# Substitutions in a nanobody against a VRR-NUC domain-containing protein

Target, a VRR-NUC domain-containing protein from Actinomycetes: MRERDLESQLVTAVKNAGGIAPKWTSPGLDGVPDRIILLPGGLIAFVELKAPGQTPRPLQHHRLHQLQTLGFTATWINHPNQIPTLLNQLLESGH

Starting nanobody, numbered sequentially along the chain: QVQLVESGGGSVQAGGSLRLSCAASGNTDYIDTMGWFRQAPGKEREGVAALLTNNGRTYYADSVKGRFTVSLDNAKNTVYLQMNSLKPEDTALYYCAASEGNLLYTPDGRDLMHYWGQGTQVTVSA

This is the structural model for those sequences.
Amino acid sequence: MRERDLESQLVTAVKNAGGIAPKWTSPGLDGVPDRIILLPGGLIAFVELKAPGQTPRPLQHHRLHQLQTLGFTATWINHPNQIPTLLNQLLESGH
Amino acid sequence: QVQLVESGGGSVQAGGSLRLSCAASGNTDYIDTMGWFRQAPGKEREGVAALLTNNGRTYYADSVKGRFTVSLDNAKNTVYLQMNSLKPEDTALYYCAASEGNLLYTPDGRDLMHYWGQGTQVTVSA
């Protein structure tokens, strides 16, 4: 399975949960996560997407950690089974 | 790469206590969650306890609240699980797990963990 396939599944699952998952393009800041998840109730998470067996590059790791330190939810995924769990955790954490 | 090594498992009578340890090594700078899962034969691996490494926020499964305590020694990159008032139902293979994400983990959060230990057996006899 390719990263693009995982990304499409995430976007679809977020839409089915009532949200949107725009691609984050940032010319002025390298290594930002691929997608911002926006869900009803003002819920937000930053998600880096990788193909199976791949992990974030060092700059991408740094960005995820930076977002986490600022208090935002941020993670990376590399398998479609992680998508339902991620969304359930986000929706439950938002009450 | 991150390696997780558990220790401290064993056999104990009901009402007893055990302390599990999990040492993390390798590229640990980006680990934001560490925790414990358990699996009894024929059952799914379930979350027991977890903590966020940056702020110490913790989670516990309802079945272990008040009996188990998760803690972290940042200097040693080691997470502990203090298990008190053990019951036969706590018998399982206990796994250390870590994530480079900072999601609030529940018993269902196993799919969000990025690294796993090999497990340590805990057996609680009546």

All structures and binding outcomes here are computed, not measured.

## 1. Y30W + D32E

Provided Y30W + D32E is present, the binder's hold on the target is predicted to tighten. In CDR1, Trp30 lies against the target's His61, His62 and His65, as tyrosine did. Glu32 keeps aspartate's hydrogen bond to His65 but now only rests against Gln68, without bonding to it. The broader indole ring may cover the histidines better, though neither substitution is tested alone. This mutant becomes the parent sequence.

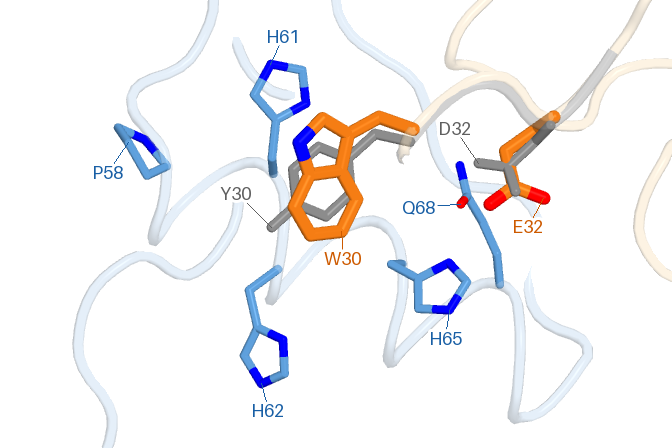
Y30W + D32E near the target's His61, His62, His65 and Gln68, with old side chains gray, new ones orange and target residues blue. These views use one predicted model apiece and draw its polar contacts as dashes; the text goes by what most predictions agree on, which may be fewer bonds.

## 2. N54R

For N54R, predicted binding moves upward. Asn54 in CDR2 has no lasting contact, whereas arginine lies along the target's Gln68 and Thr69 and hydrogen-bonds to Thr69. Its reach to this helix apparently outweighs the loss of the bond between binder Glu32 and target His65. Arg54 is carried forward.

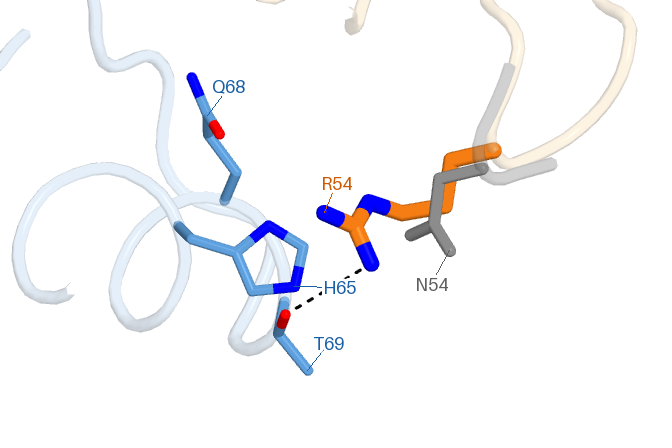
N54R with the target's His65, Gln68 and Thr69.

## 3. L104D + Y105W + G109S

L104D + Y105W + G109S, applied to this binder, yields a tighter binder in the model. All three original CDR3 residues only graze the target around Gln89. Now Asp104 meets the target's Ser93 and Ser109 donates or accepts a hydrogen bond at Gln89, while Trp105 stays marginal. Polar groups plausibly suit this polar stretch of helix, but the credit cannot be divided. All three join the parent sequence.

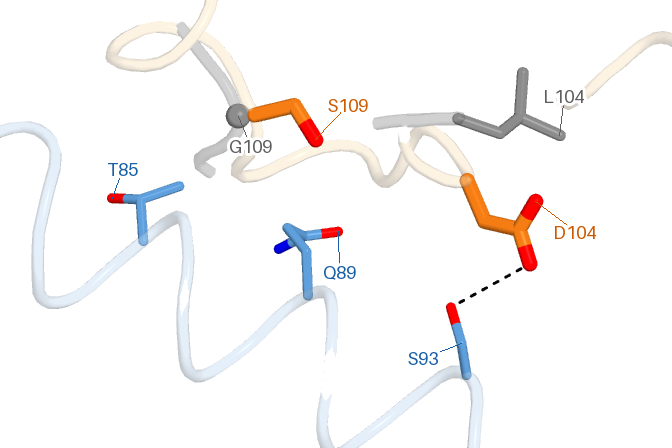
G109S and L104D with the target's Thr85, Gln89 and Ser93.

## 4. L112A

Predicted engagement of the target by the L112A mutant wanes sharply. Leu112 in CDR3 nestles against the target's Thr85, Leu86 and Gln89. Alanine only brushes Thr85 and Gln89, and binder Leu103 also loses touch with target Leu90. The two binder leucines seem to form one hydrophobic cluster that a methyl group cannot complete. Leu112 stays.

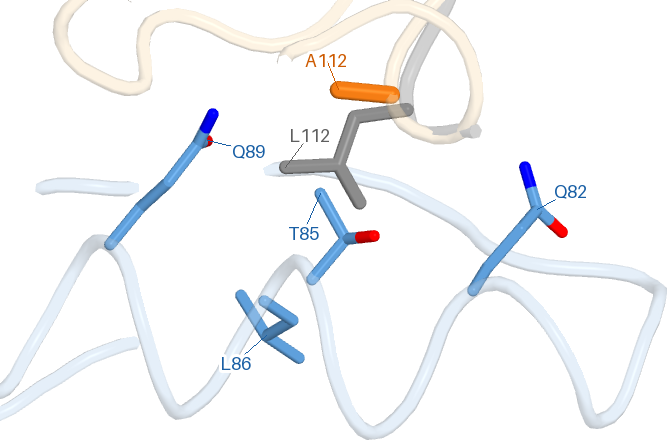
L112A with the target's Gln82, Thr85, Leu86 and Gln89.

## 5. L52G

The model's output for L52G is essentially unaltered binding. Neither leucine nor glycine at this CDR2 position makes steady contact with the target, so there is probably little to lose. The parent sequence keeps Leu52.

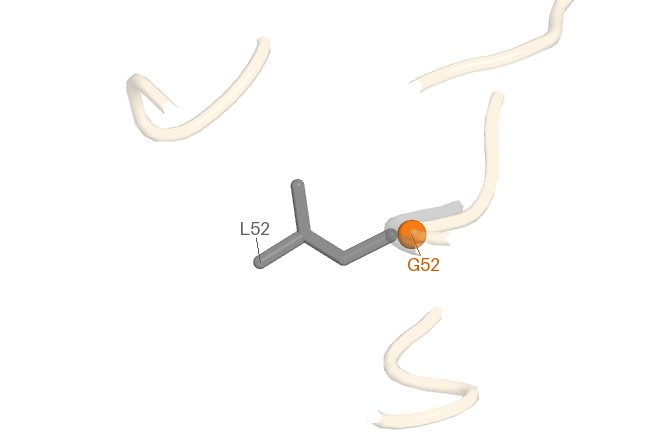
L52G, with no target residue near enough to draw.

## 6. T28I

Introduced into the parent sequence, T28I produces no real change in predicted binding. This CDR1 position sits away from the target with either side chain, so the added hydrophobic surface finds no partner. The mutant is set aside.

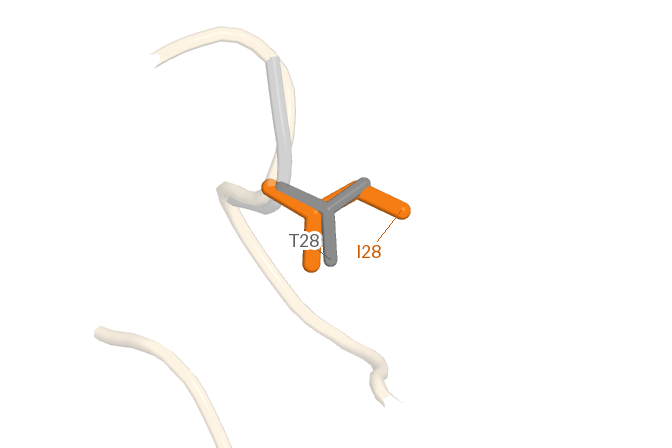
T28I, with no target residue within drawing range.

## 7. R54G + S109A

With R54G + S109A present, the binder's hold is expected to loosen greatly. Glycine gives up all of Arg54's contacts, which in this parent include hydrogen bonds to the target's His65 and Thr69. Alanine lacks the hydroxyl that bonded to target Gln89. Binder Glu32 regains its bond to His65, but binder Glu100 loses one to His61. Either substitution could be responsible, and neither is kept.

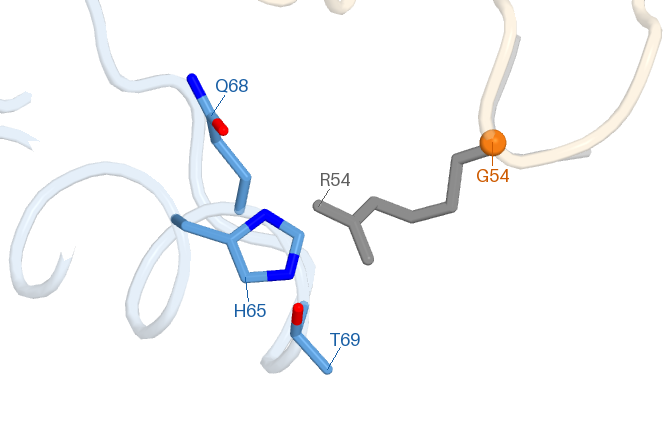
R54G with the target's His65, Gln68 and Thr69.

## 8. T106W

For T106W, predicted binding moves steeply downward. Thr106 in CDR3 skims the target's Gln89 and Glu92, and tryptophan skims only Gln89. So small a change in contacts does not explain the loss, although a bulky ring might disturb the loop's shape. Thr106 remains.

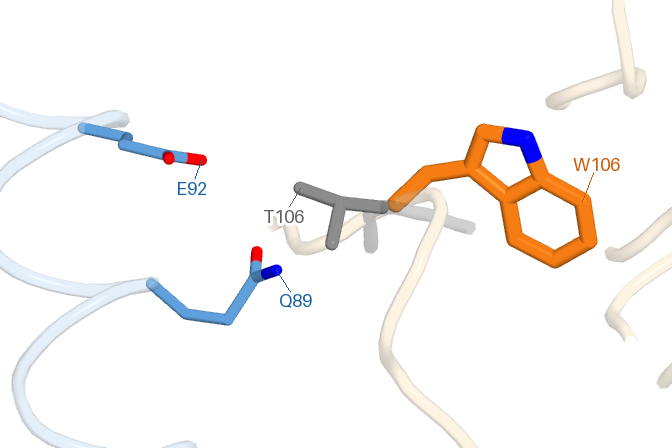
T106W with the target's Gln89 and Glu92.

## 9. G101Y + L112K

G101Y + L112K yields a far looser binder in the prediction, which cannot settle on a reliable complex. In the parent, CDR3's Gly101 passes close to the target's Gln68, Ala74 and Thr75, where a tyrosine may not fit. Lysine would put a charge where binder Leu112 meets target Leu86. Both explanations are inferences, and the parent sequence stands.

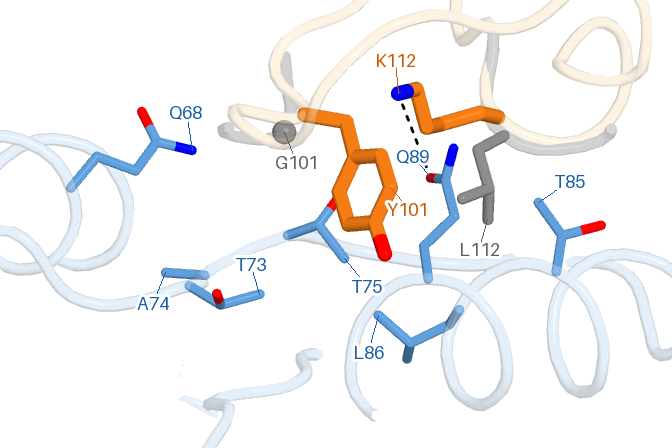
G101Y + L112K with target residues including Gln68, Ala74, Thr75, Thr85 and Leu86.

## 10. D104Y

Modelled engagement by the D104Y mutant persists about unchanged. Tyrosine rests against the target's Ser93 just as aspartate does, which suggests that this contact needs neither a negative charge nor a small side chain. Asp104 is retained.

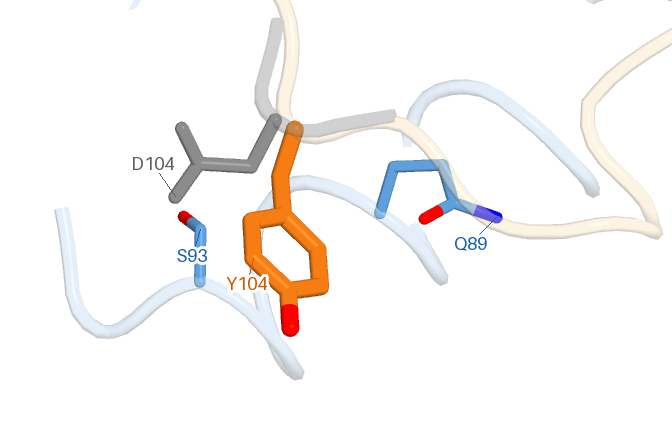
D104Y with the target's Gln89 and Ser93.

## 11. T28I + E32G

The model's output for T28I + E32G is improved binding. Ile28 still makes no steady contact, and Gly32 keeps only a trace of glutamate's contact with target Gln68. The surroundings shift: the backbone of binder Asp29 bonds to target His65, Arg54 settles against His65, and Leu112 reaches target Gln82, while Trp30 leaves His62 and His65. Since T28I alone was neutral, glycine is the likelier cause, perhaps by letting CDR1 rearrange. This mutant becomes the parent sequence.

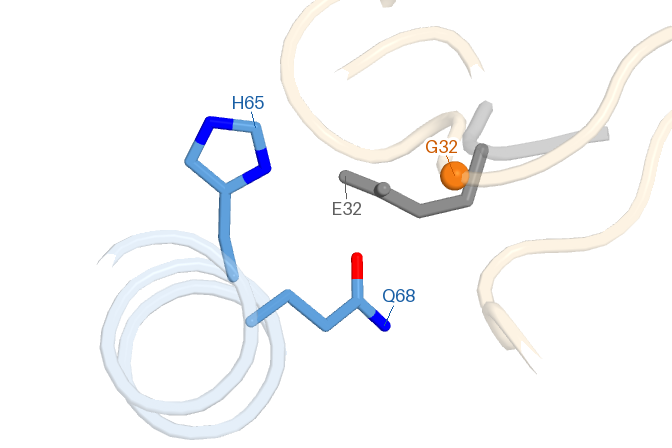
E32G with the target's His65 and Gln68.

## 12. W30H + G101L + L112T

Introduced into the parent sequence, W30H + G101L + L112T produces a large loss in predicted binding. The nanobody docks differently. Binder position 30 moves from target His61 to Gln68, Leu101 takes over Leu112's site on Gln82, Thr85 and Leu86, and Thr112 lies by Asn81 and Gln82. Covering that site from another position evidently does not compensate, though no single substitution can be blamed. None is kept.

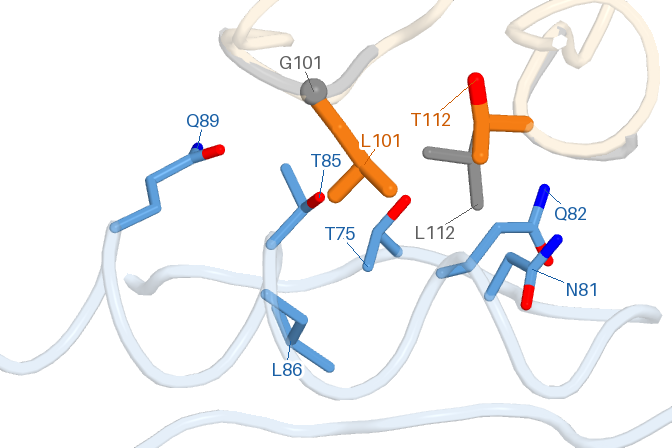
L112T and G101L, with the old binder overlaid on the new pose, near the target's Asn81, Gln82, Thr85 and Leu86.

## 13. N102F + L103F

With N102F + L103F in CDR3, the binder's hold is predicted to loosen. Asn102's side chain hydrogen-bonds to the backbone of the target's Phe72 and Ala74. Phenylalanine cannot, although the main-chain bond to Ala74 survives. Phe103 touches only target Gln89, abandoning leucine's site among Thr73, Thr75, Leu86 and Leu90. Binder Trp30 regains His62 and His65, but Asp29 and Glu100 lose their bonds to His65 and His61, respectively. The larger rings seem a poorer fit, and the parent sequence stands.

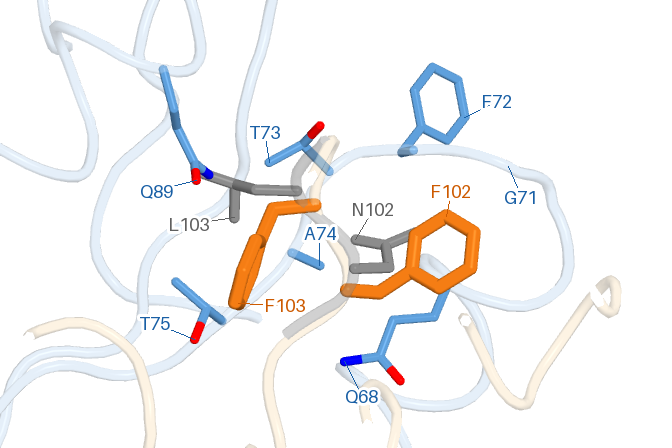
N102F + L103F with target residues including Gln68, Phe72, Thr73, Ala74, Thr75 and Gln89.

## 14. L103I + S109G

For L103I + S109G, predicted binding falls a long way. Ile103 keeps leucine's target partners and adds Gln89. Gly109 loses serine's hydrogen bond to Gln89, though binder Thr106 forms one instead. These contacts hardly account for so large a drop; isoleucine's branching near the backbone or the missing serine may matter. Neither substitution is adopted.

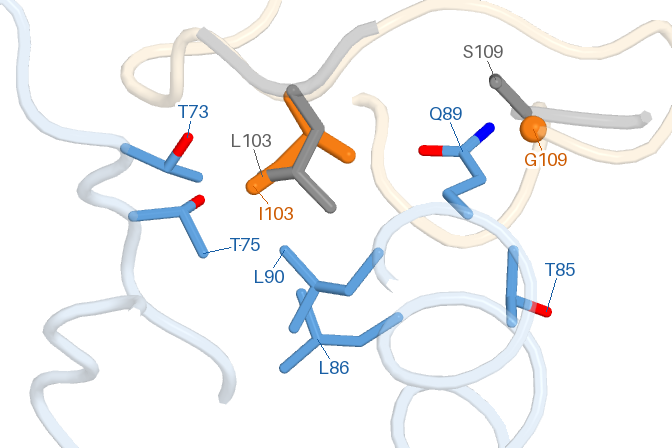
L103I + S109G with the target's Thr73, Thr75, Thr85, Leu86, Gln89 and Leu90.

## 15. N102T

N102T, applied to this binder, yields a much looser one in the model. Threonine retains only the contact with target Gln68. The hydrogen bonds to Phe72 and Ala74 vanish, including the main-chain pairing, and binder Leu103 slips off Thr75 and Leu90. Asparagine's longer amide appears to pin CDR3 to the target's strand in a way a short hydroxyl cannot. Asn102 stays.

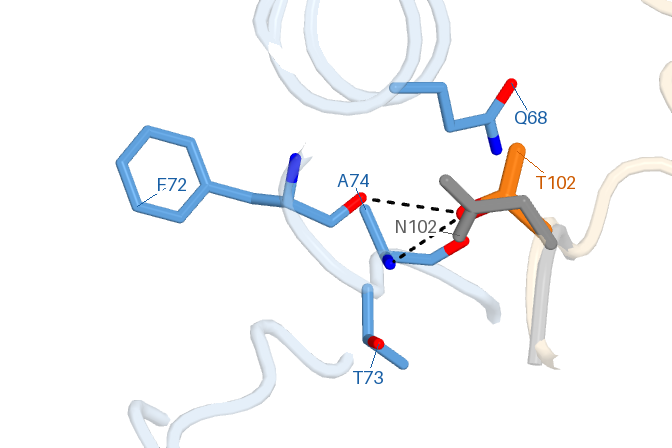
N102T with the target's Gln68, Phe72, Thr73 and Ala74.

## 16. E100F

Computed engagement by the E100F mutant drops drastically, and the binder can no longer be placed with confidence. Glu100 in CDR3 hydrogen-bonds to the target's His61 and Trp76, and through its backbone to Gln68. Phenylalanine cannot accept hydrogen bonds from those rings as a carboxylate does, which probably removes a link between helix and strand. Glu100 is kept.

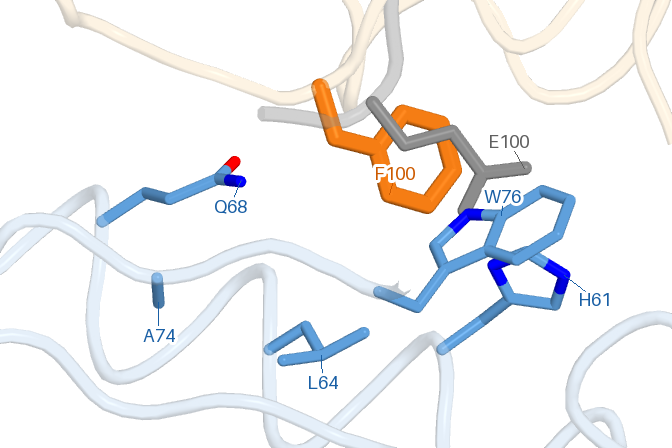
E100F with the target's His61, Leu64, Gln68, Ala74 and Trp76.

## 17. G101Y + L112N

The model's output for G101Y + L112N is severely impaired binding, with no dependable docking arrangement. Tyrosine again replaces the glycine beside the target's strand, and a polar amide replaces the leucine on target Gln82, Thr85 and Leu86. Because Gly101 is only ever changed together with Leu112, its own importance remains uncertain. The mutant is discarded.

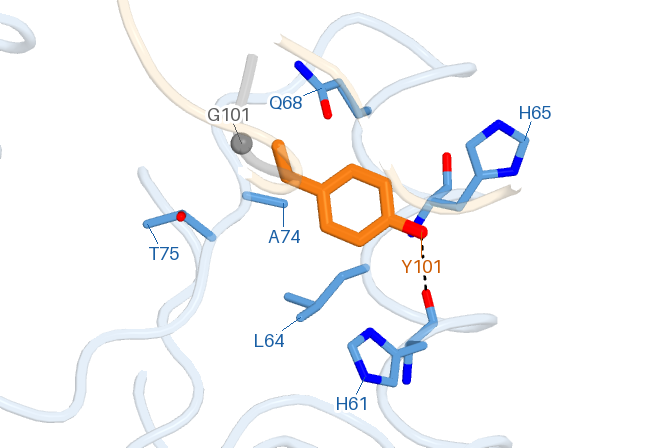
G101Y with target residues including His65, Gln68, Ala74 and Thr75.

## 18. R54T + L112E

Introduced into the parent sequence, R54T + L112E produces a heavy loss in predicted binding and leaves the complex uncertain. Threonine is probably too short to reach the target's His65 and Gln68 as arginine does, and glutamate would bring a charge against target Leu86. Their effects cannot be separated, and neither is kept.

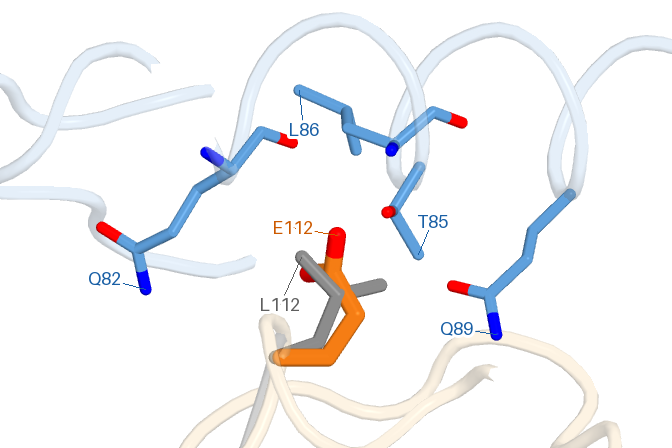
L112E with the target's Gln82, Thr85, Leu86 and Gln89.

## What the target wants from a binder

The best design is mutant 11, which differs from the start by T28I + Y30W + D32G + N54R + L104D + Y105W + G109S. It is predicted to bind far better, with a confidently modelled interface.

Final sequence: QVQLVESGGGSVQAGGSLRLSCAASGNIDWIGTMGWFRQAPGKEREGVAALLTRNGRTYYADSVKGRFTVSLDNAKNTVYLQMNSLKPEDTALYYCAASEGNLDWTPDSRDLMHYWGQGTQVTVSA

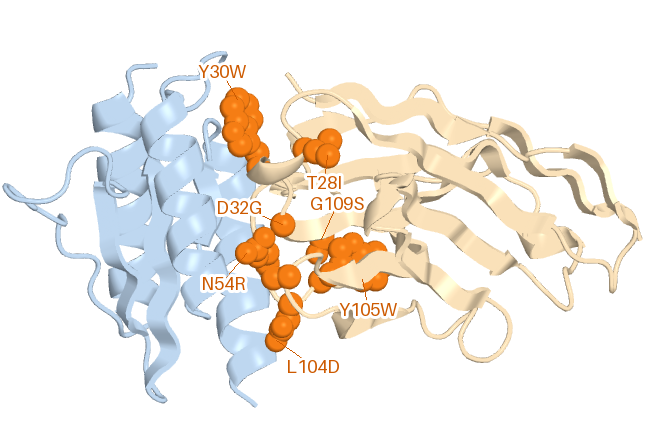
The final complex, with the target pale blue, the binder pale orange and side chains that differ from the start as orange spheres.

The predictions favor a CDR3 that combines specific hydrogen bonds with a compact hydrophobic cluster. Binder position 100 suits a carboxylate for the target's His61 and Trp76, and 102 an amide for the backbone of Phe72 and Ala74. Leucines at 103 and 112 cover the patch around target Leu86 and Leu90. Binder Ser109 bonds to Gln89, while Asp111 and His114, never varied, bond to Gln82 and Trp76.

At the target's His61 to Thr69 helix, the predictions favor a long hydrogen-bond donor at binder position 54, with tryptophan at 30 and glycine at 32 in the best combination. Binder positions 28, 52 and 104 tolerate the alternatives tried.

The predictions argue against shrinking Leu112, shortening Asn102, or placing large rings at 100 or 106. Mutants with polar residues at 112, bulk at 101, or replacements for Arg54, Leu103 or Ser109 also fare poorly in the model, although each carries other substitutions that may share the blame.